Biochemist: How does an antibody grip a largely helical surface where acidic side chains crowd against arginines, with few hydrophobic groups to hold? The target is a catechol 2,3-dioxygenase-like lactoylglutathione lyase family enzyme from bacteria, and the binder is an antibody Fv.

Target sequence: MIEGLSHITFITRDLDKMEEVLTTILDAKKIYDSGDRTFSLSKERFFDIGGVWVAIMEGDPLSEKTYNHVAFKMGVDEYDDRLQRIRSLGLEIREGRSRVPGEGQSIYFYDYDNHMFELHSGTLEERLKRYAAG

Starting design: VH: QVQLVQSGAEVKKPGASVKVSCKAFGYNFTSGAIHWVRQAPGQGLEWVGWIFIRIDKPRYAQKFQGRVTMTRDTSISTAYMELSRLRSDDTAVYYCARLAASQYSDDGSWGQGTMVTVSS VL: DIQMTQSPSSVSASVGDRVTIACQASQYINKDLNWYQQRPGKAPQLLIYAASNLASGVPSRFSGSGSGTDFTLTINSLQPEDFATYYCQQYRRLPLTFGGGTKLEIK

The predicted pose of the binder on its target:
Amino acid sequence: MIEGLSHITFITRDLDKMEEVLTTILDAKKIYDSGDRTFSLSKERFFDIGGVWVAIMEGDPLSEKTYNHVAFKMGVDEYDDRLQRIRSLGLEIREGRSRVPGEGQSIYFYDYDNHMFELHSGTLEERLKRYAAG
Amino acid sequence: QVQLVQSGAEVKKPGASVKVSCKAFGYNFTSGAIHWVRQAPGQGLEWVGWIFIRIDKPRYAQKFQGRVTMTRDTSISTAYMELSRLRSDDTAVYYCARLAASQYSDDGSWGQGTMVTVSS
Amino acid sequence: DIQMTQSPSSVSASVGDRVTIACQASQYINKDLNWYQQRPGKAPQLLIYAASNLASGVPSRFSGSGSGTDFTLTINSLQPEDFATYYCQQYRRLPLTFGGGTKLEIK
């Protein structure tokens, strides 16, 4: 039986800059830092983000920006706070599509390595209820 | 009814430091940032910096980098700004504030201000 | 840094007049602009957020317009309590910056 998501890994050119993104914007709690040791393919760090294991590894990042993204759930009153945190790091923000009531709010942004992230305040149940209504 | 209540006026000599407090009421203090803004007598408003309360992470305007420290104590819902190596041109009213930052929130609560006078 | 230029620096007007105050950003800021009113000896109060949205409790005689770099605050039918200093403020990029202010005085 698949028991859910174990972890997500991102490749970054600069572990310190990526850690700043995760800790500043996503409230990441650092769990492990390899330092100069390479028990894996390269230097790496592990974080807890809302109970999800997120790993970053030093390497060649994505060569281009795409719409492929990971969405993290934020609280309904978090929009301004998260937006300000993203701006504090000078990151490119993509405003999401207009939302209707019941679909929540979204902020899309790119990190320094072309990974797209979404912060989303809605739920799947709310989305499907809205779609069923037409 | 969001309310920000600041510590009282201070008179300081050049070279000293000042620490202003800002106690928050009526909202979840760990939600968002507290901004610090100053206004010299008869002058406009100048942003000093902010602190993201939940993560204890400040950002300062370049002009104040190296002289300002922003902290907070979540157990008493209080933010602090400390400005060191004071000069006469630091004489101002210092405000803490929550500032609106998108089309989705009209946050706009300001403290009453703290007059800091720097004179020899 | 994004400089915010307000004009005029002061204006004299009578109760019942219509007043406009301009604010220009040195760089594109979309609609990331607030307007504040400050009465003498008081903290600033939010009037308009996101360029055109009226803050809670603010009378409908106040309105904001503009996007990009050019913004306007309009006060229709001035009331005695509207004589104050008005500031614009951008939040697109750090550092956050304010306009120099416009003092509205009774004629």

Structural biologist: It has to match those charges while covering the nonpolar parts of polar side chains. Every structure and effect on binding here is a computed estimate, not a measurement. H: and L: mark the binder's heavy and light chains, and unprefixed residues belong to the target. Numbering is sequential along each chain. The reference is the best design so far, initially the starting one.

Biochemist: For the first trial, rate tyrosine in place of H:Phe52.

Structural biologist: Very harmful, the prediction says. In CDR-H2, the phenylalanine rests against Gln84, Arg85 and Ser88 on a target helix. With tyrosine, no reliable binding arrangement emerges. Only a hydroxyl is added, so the ring may occupy a spot with little room for an extra polar group.

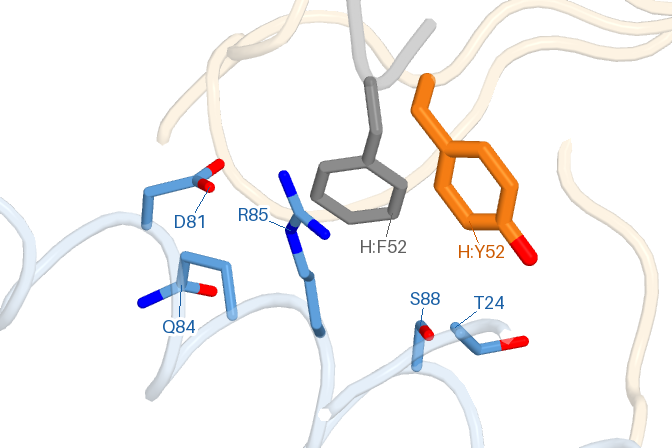
Tyrosine in place of H:Phe52 near Gln84, Arg85 and Ser88, with the old side chain gray, the new one orange and target residues blue. Dashes in these pictures mark polar contacts in a single prediction; the text follows the consensus of the predictions, so the two can differ.

Biochemist: Classify that same tyrosine together with asparagine in place of H:Ile55: enhancing, neutral or detrimental?

Structural biologist: Strongly detrimental to predicted affinity. The isoleucine, also in CDR-H2, lies against Thr24 and Arg85, whereas the variant cannot be placed with confidence. Asparagine does not rescue the tyrosine, and its own effect remains unknown.

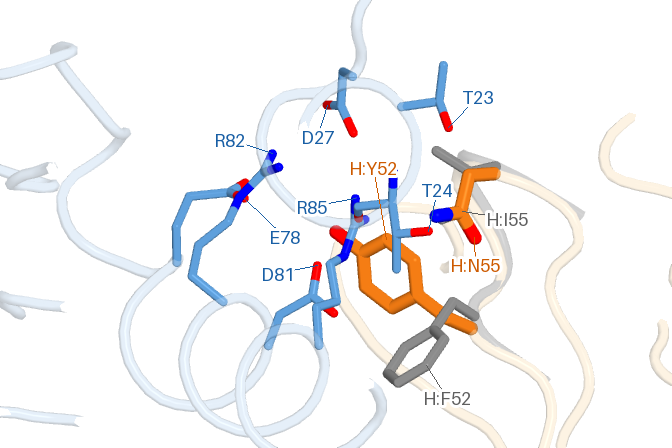
Tyrosine in place of H:Phe52 and asparagine in place of H:Ile55, overlaid on the reference pose near Thr24 and Arg85.

Biochemist: Is binding preserved with isoleucine in place of H:Ser105?

Structural biologist: No, it is predicted to fall sharply. This CDR-H3 serine only grazes Asp80, yet the replacement leaves the whole docking uncertain. A branched hydrocarbon may be a poor neighbour for a carboxylate that favors water or a hydroxyl.

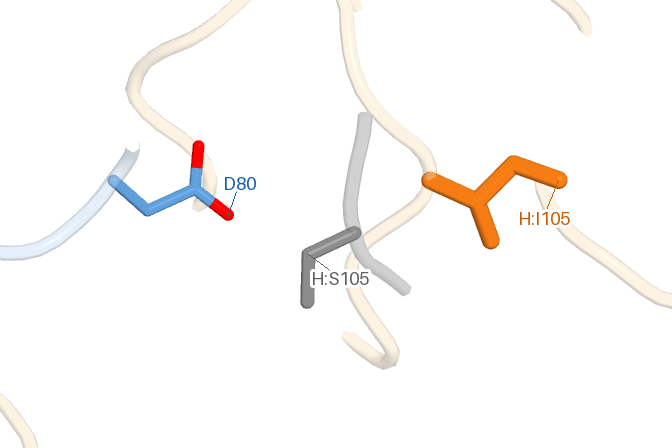
Isoleucine in place of H:Ser105, beside Asp80.

Biochemist: How does histidine in place of H:Ile55 look, with arginine in place of H:Ala100?

Structural biologist: Very poor; modelled binding deteriorates greatly. The isoleucine covers Thr24 and Arg85, and the CDR-H3 alanine just brushes Asp80. Arginine could in principle pair with that aspartate, but no dependable complex supports the idea. Its bulk or the more polar histidine could be responsible.

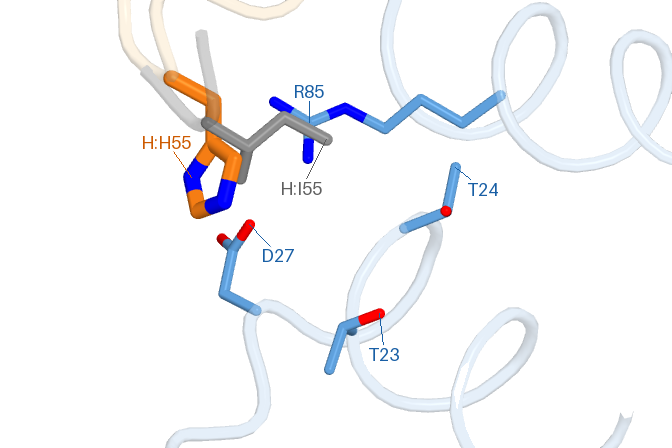
Histidine in place of H:Ile55, near Thr24, Asp27 and Arg85.

Biochemist: Is that histidine predicted to strengthen or weaken binding when paired with arginine in place of H:Ser105?

Structural biologist: To weaken it severely. The new contacts cannot be trusted, so the replacements are hard to disentangle. Again, exchanging a small residue near Asp80 for arginine brings no rescue, though the shared histidine could account for both losses.

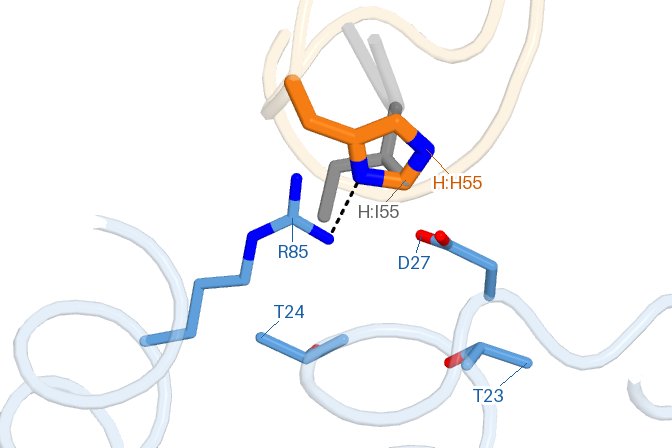
Histidine in place of H:Ile55, with Thr23, Thr24, Asp27 and Arg85.

Biochemist: Rate methionine in place of H:Ser102.

Structural biologist: Very harmful to expected binding. This CDR-H3 serine nestles against Tyr79 and hydrogen-bonds to Asp80, while the variant finds no convincing fit. Methionine is longer and has no hydroxyl, so it probably sacrifices the bond and crowds the loop.

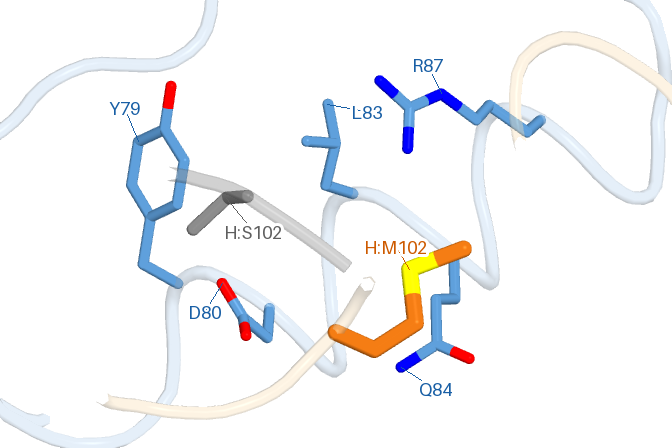
Methionine in place of H:Ser102, overlaid on the reference pose near Tyr79, Asp80 and Leu83.

Biochemist: How would you classify histidine in place of L:Tyr91?

Structural biologist: Enhancing, by prediction, and it becomes the reference. The CDR-L3 tyrosine leans on Arg87 and makes a backbone hydrogen bond to it. Histidine keeps the bond and gives up the packing, while L:Arg92 now sits near the like-charged Arg87. These contacts do not explain the gain, but they suggest the larger ring is dispensable.

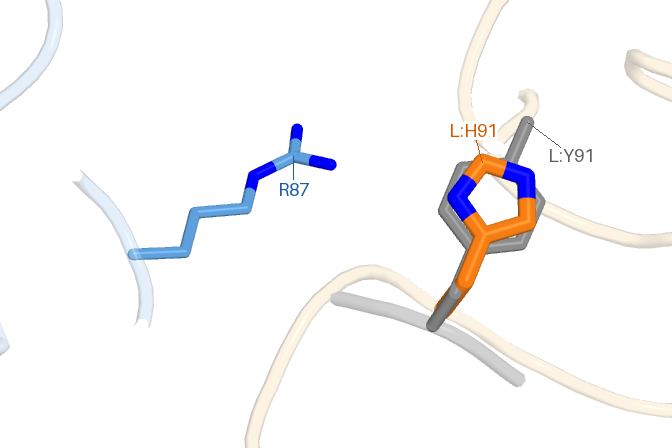
Histidine in place of L:Tyr91, beside Arg87.

Biochemist: Is binding preserved with lysine in place of H:Gly32 and proline in place of H:Ala100?

Structural biologist: Preserved and improved in the model, so both carry forward. In CDR-H1, glycine's backbone hydrogen bond to Asp81 gives way to a bond from lysine to the backbone of Asp77. H:Ser31 also gains a hydrogen bond to Asp77, H:Ala33 gains a backbone bond to Asp81, and H:Ile55 reaches Asp27.

Proline, like alanine, scarcely meets Asp80. Lysine plausibly suits this acidic stretch and proline may stiffen CDR-H3, but the trial isolates neither.

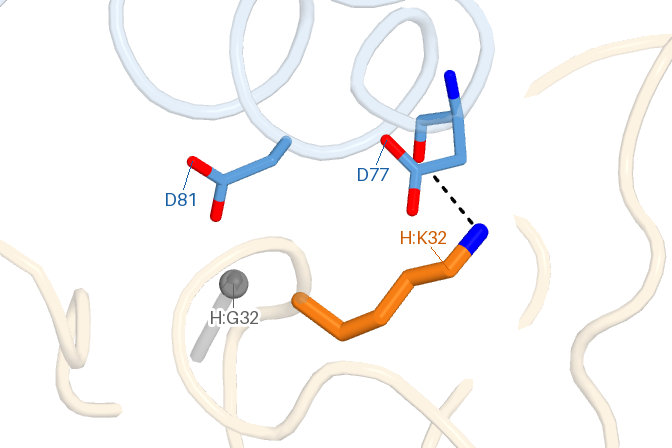
Lysine in place of H:Gly32, near Asp77 and Asp81.

Biochemist: How do tyrosine in place of H:Ile55 and leucine in place of H:Asp107 look?

Structural biologist: Poor; computed binding drops steeply. Isoleucine fits against Thr24, Asp27 and Arg85, and the CDR-H3 aspartate sits near the like-charged Asp80. Leucine removes that charge, yet the variant has no credible docking. The tyrosine may be too large, or leucine too greasy for its surroundings.

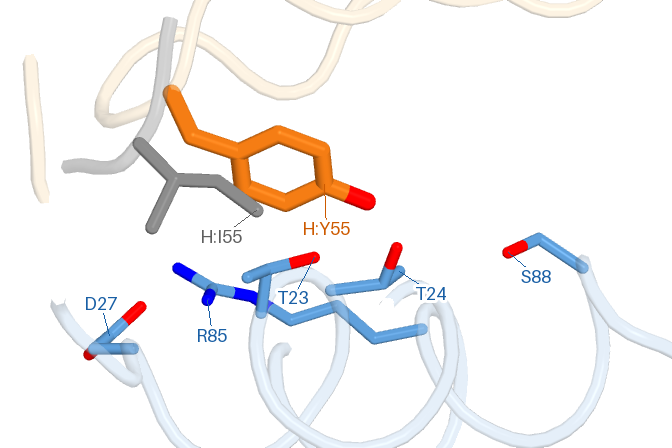
Tyrosine in place of H:Ile55, near Thr24, Asp27, Arg85 and Ser88.

Biochemist: Does that tyrosine strengthen or weaken binding alongside glutamate in place of L:Asp32?

Structural biologist: The pair is predicted to weaken it greatly. The CDR-L1 aspartate forms a salt bridge with Arg87, and the variant's contacts are unresolved. Glutamate keeps the charge but extends it farther, which might spoil the geometry. The tyrosine could equally be the cause.

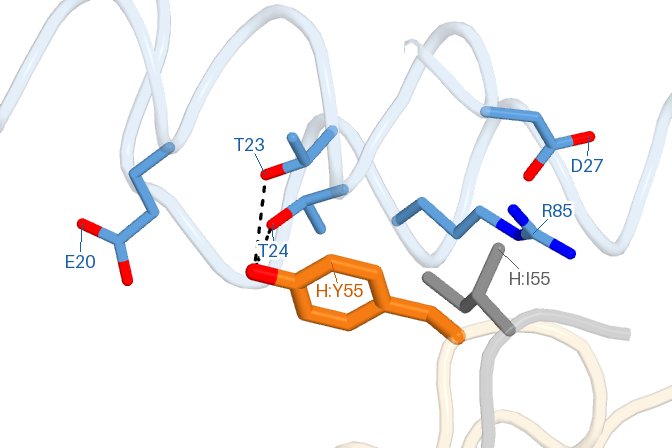
Tyrosine in place of H:Ile55, with Glu20, Thr24, Asp27 and Arg85.

Biochemist: Rate glycine in place of H:Phe52 with asparagine in place of L:Asp32.

Structural biologist: Very harmful, as modelled. Glycine removes the ring covering Gln84, Arg85 and Ser88, and asparagine removes the charge that pairs with Arg87. No well-defined complex remains, and either loss might be enough.

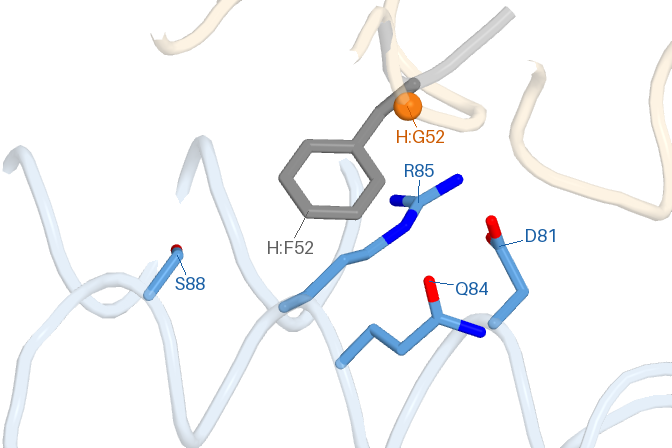
Glycine in place of H:Phe52, overlaid on the reference pose near Gln84, Arg85 and Ser88.

Biochemist: Classify glutamine in place of H:Phe52 with phenylalanine in place of H:Tyr104.

Structural biologist: Strongly detrimental to predicted affinity. The CDR-H3 tyrosine contacts Tyr79 and Gln105, and phenylalanine retains its ring. Glutamine trades the aromatic face on the helix for a flexible amide, which seems the more disruptive change. With the variant's placement uncertain, that is only an inference.

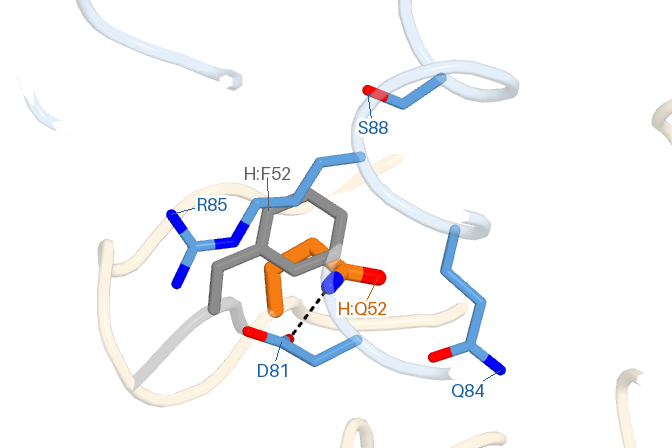
Glutamine in place of H:Phe52, near Gln84, Arg85 and Ser88.

Biochemist: Is binding preserved with arginine in place of H:Ser31?

Structural biologist: Yes, essentially preserved in the prediction, and the reference stays. Serine hydrogen-bonds to Asp77 and touches Glu78. Arginine forms salt bridges with both, and L:Arg92 gains one with Glu95. However, the bonds from H:Lys32 to Asp77 and H:Ser105 to Asp80 disappear, as does the contact of H:Ile55 with Asp27. The gains and losses appear to cancel.

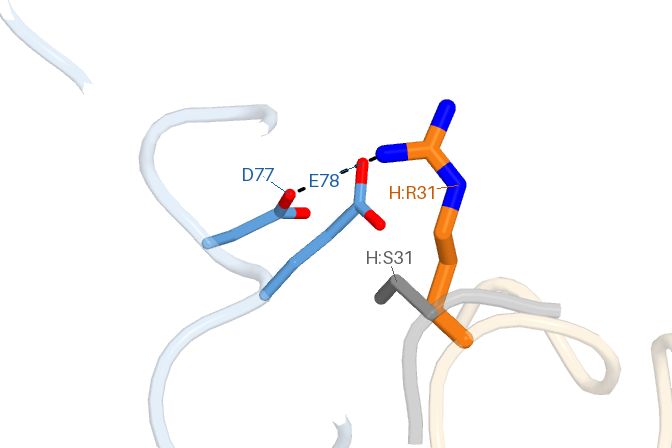
Arginine in place of H:Ser31, beside Asp77 and Glu78.

Biochemist: How do histidine in place of H:Asn28 and arginine in place of H:Phe52 look?

Structural biologist: Poor; expected binding deteriorates badly. The CDR-H1 asparagine hardly reaches Asp77, whereas the phenylalanine lies directly on the helix. The variant yields no trustworthy arrangement. A positive charge beside Arg85 is a plausible culprit, though histidine cannot be cleared.

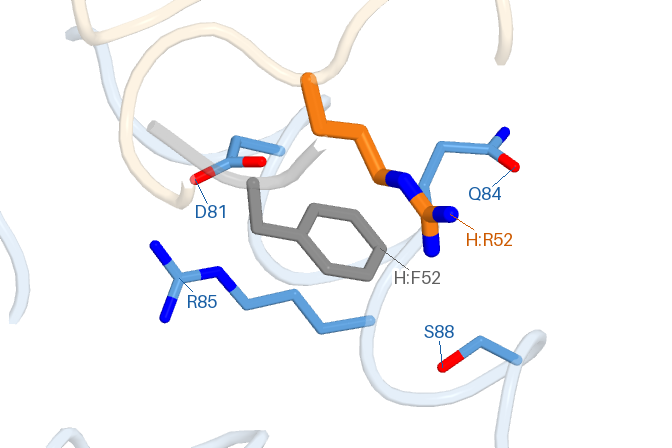
Arginine in place of H:Phe52, near Asp81, Gln84 and Arg85.

Biochemist: Do threonine in place of H:His35 and asparagine in place of H:Asp107 strengthen or weaken binding?

Structural biologist: They are predicted to strengthen it, and both join the reference. The CDR-H1 histidine's hydrogen bond to Gln84 goes, and neither new residue holds a steady target contact. H:Trp50 also loses its packing against Ser88, and H:Lys57 against Thr24. Relief of the repulsion between H:Asp107 and Asp80 may outweigh all that, since asparagine keeps a similar shape without the charge. Neither replacement is tested alone.

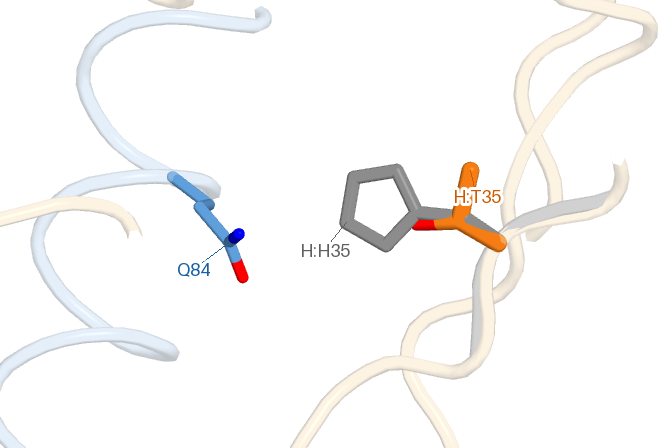
Threonine in place of H:His35, with Gln84.

Biochemist: Rate tyrosine in place of H:Ala33 with valine in place of H:Tyr104.

Structural biologist: Neutral, most likely, going by the prediction, so neither is kept. The new tyrosine retains the backbone bond to Asp81 and spreads over Asp80, Asp81 and Gln84, while L:His91 gains a backbone bond to Gln84. Valine still meets Tyr79 but loses Gln105. More contact in one loop may offset less in the other.

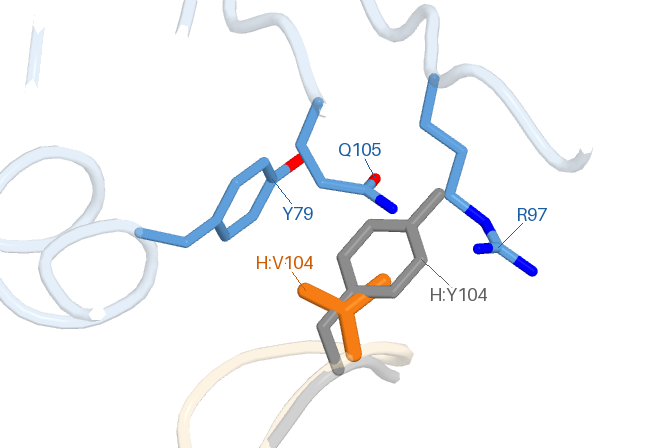
Valine in place of H:Tyr104, with Tyr79, Arg97 and Gln105.

Biochemist: Classify leucine in place of H:Phe52 with aspartate in place of H:Arg54.

Structural biologist: Detrimental to computed affinity, so the reference stands. Leucine keeps Gln84 and Arg85 but misses Ser88. The CDR-H2 arginine bridges to Glu78 despite nearby Arg82 and Arg85; aspartate bridges to Arg85 but approaches Asp81, exchanging one repulsion for another.

Backbone bonds form from H:Ala33 to Gln84 and H:Ala101 to Arg87, and H:Lys57 regains its packing with Thr24. Yet H:Ser31, H:Lys32 and H:Ala33 lose their bonds to Asp77 and Asp81, which may be the greater cost.

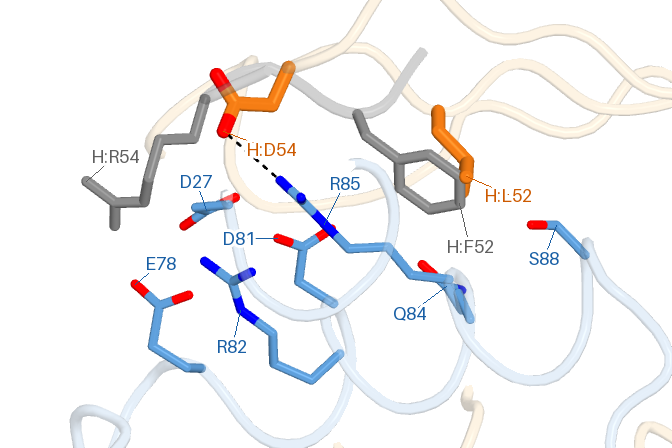
Leucine in place of H:Phe52 and aspartate in place of H:Arg54, near Glu78, Asp81, Arg85 and Ser88.

Biochemist: Which design comes out best overall?

Structural biologist: The one carrying L:His91, H:Lys32, H:Pro100, H:Thr35 and H:Asn107. It is predicted to bind far better than the start, with a confidently modelled interface.

Final design: VH: QVQLVQSGAEVKKPGASVKVSCKAFGYNFTSKAITWVRQAPGQGLEWVGWIFIRIDKPRYAQKFQGRVTMTRDTSISTAYMELSRLRSDDTAVYYCARLPASQYSDNGSWGQGTMVTVSS VL: DIQMTQSPSSVSASVGDRVTIACQASQYINKDLNWYQQRPGKAPQLLIYAASNLASGVPSRFSGSGSGTDFTLTINSLQPEDFATYYCQQHRRLPLTFGGGTKLEIK

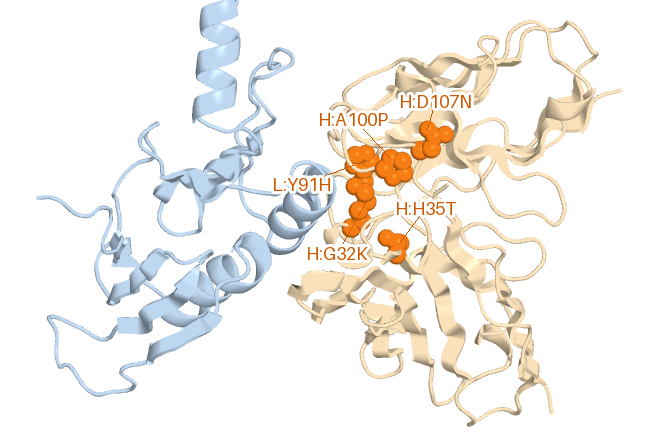
The whole final complex, with the target pale blue, the binder pale orange and side chains that differ from the start as orange spheres.

Biochemist: What does this target want from a binder?

Structural biologist: The predictions favor nonpolar cover from H:Phe52 over Gln84, Arg85 and Ser88, flanked by H:Trp50 and H:Ile55. Every variant altering H:Phe52 or H:Ile55 fares worse, although only tyrosine at H:52 is tested alone. Around Asp80 they favor small hydroxyl side chains, H:Ser102 and H:Ser105, and apparently a neutral amide at H:107. H:Tyr104 covers Tyr79, while CDR-H1 hydrogen-bonds to Asp77 and Asp81.

Opposite charges complete the modelled interface: H:Arg54 with Glu78, H:Lys57 with Glu20, L:Asp32 with Arg87 and L:Arg92 with Glu95. The predictions argue against bulky hydrophobic replacements for the CDR-H3 serines and against a hydroxyl on the ring of H:Phe52. They also show no reward for extra salt bridges that come at the expense of existing hydrogen bonds.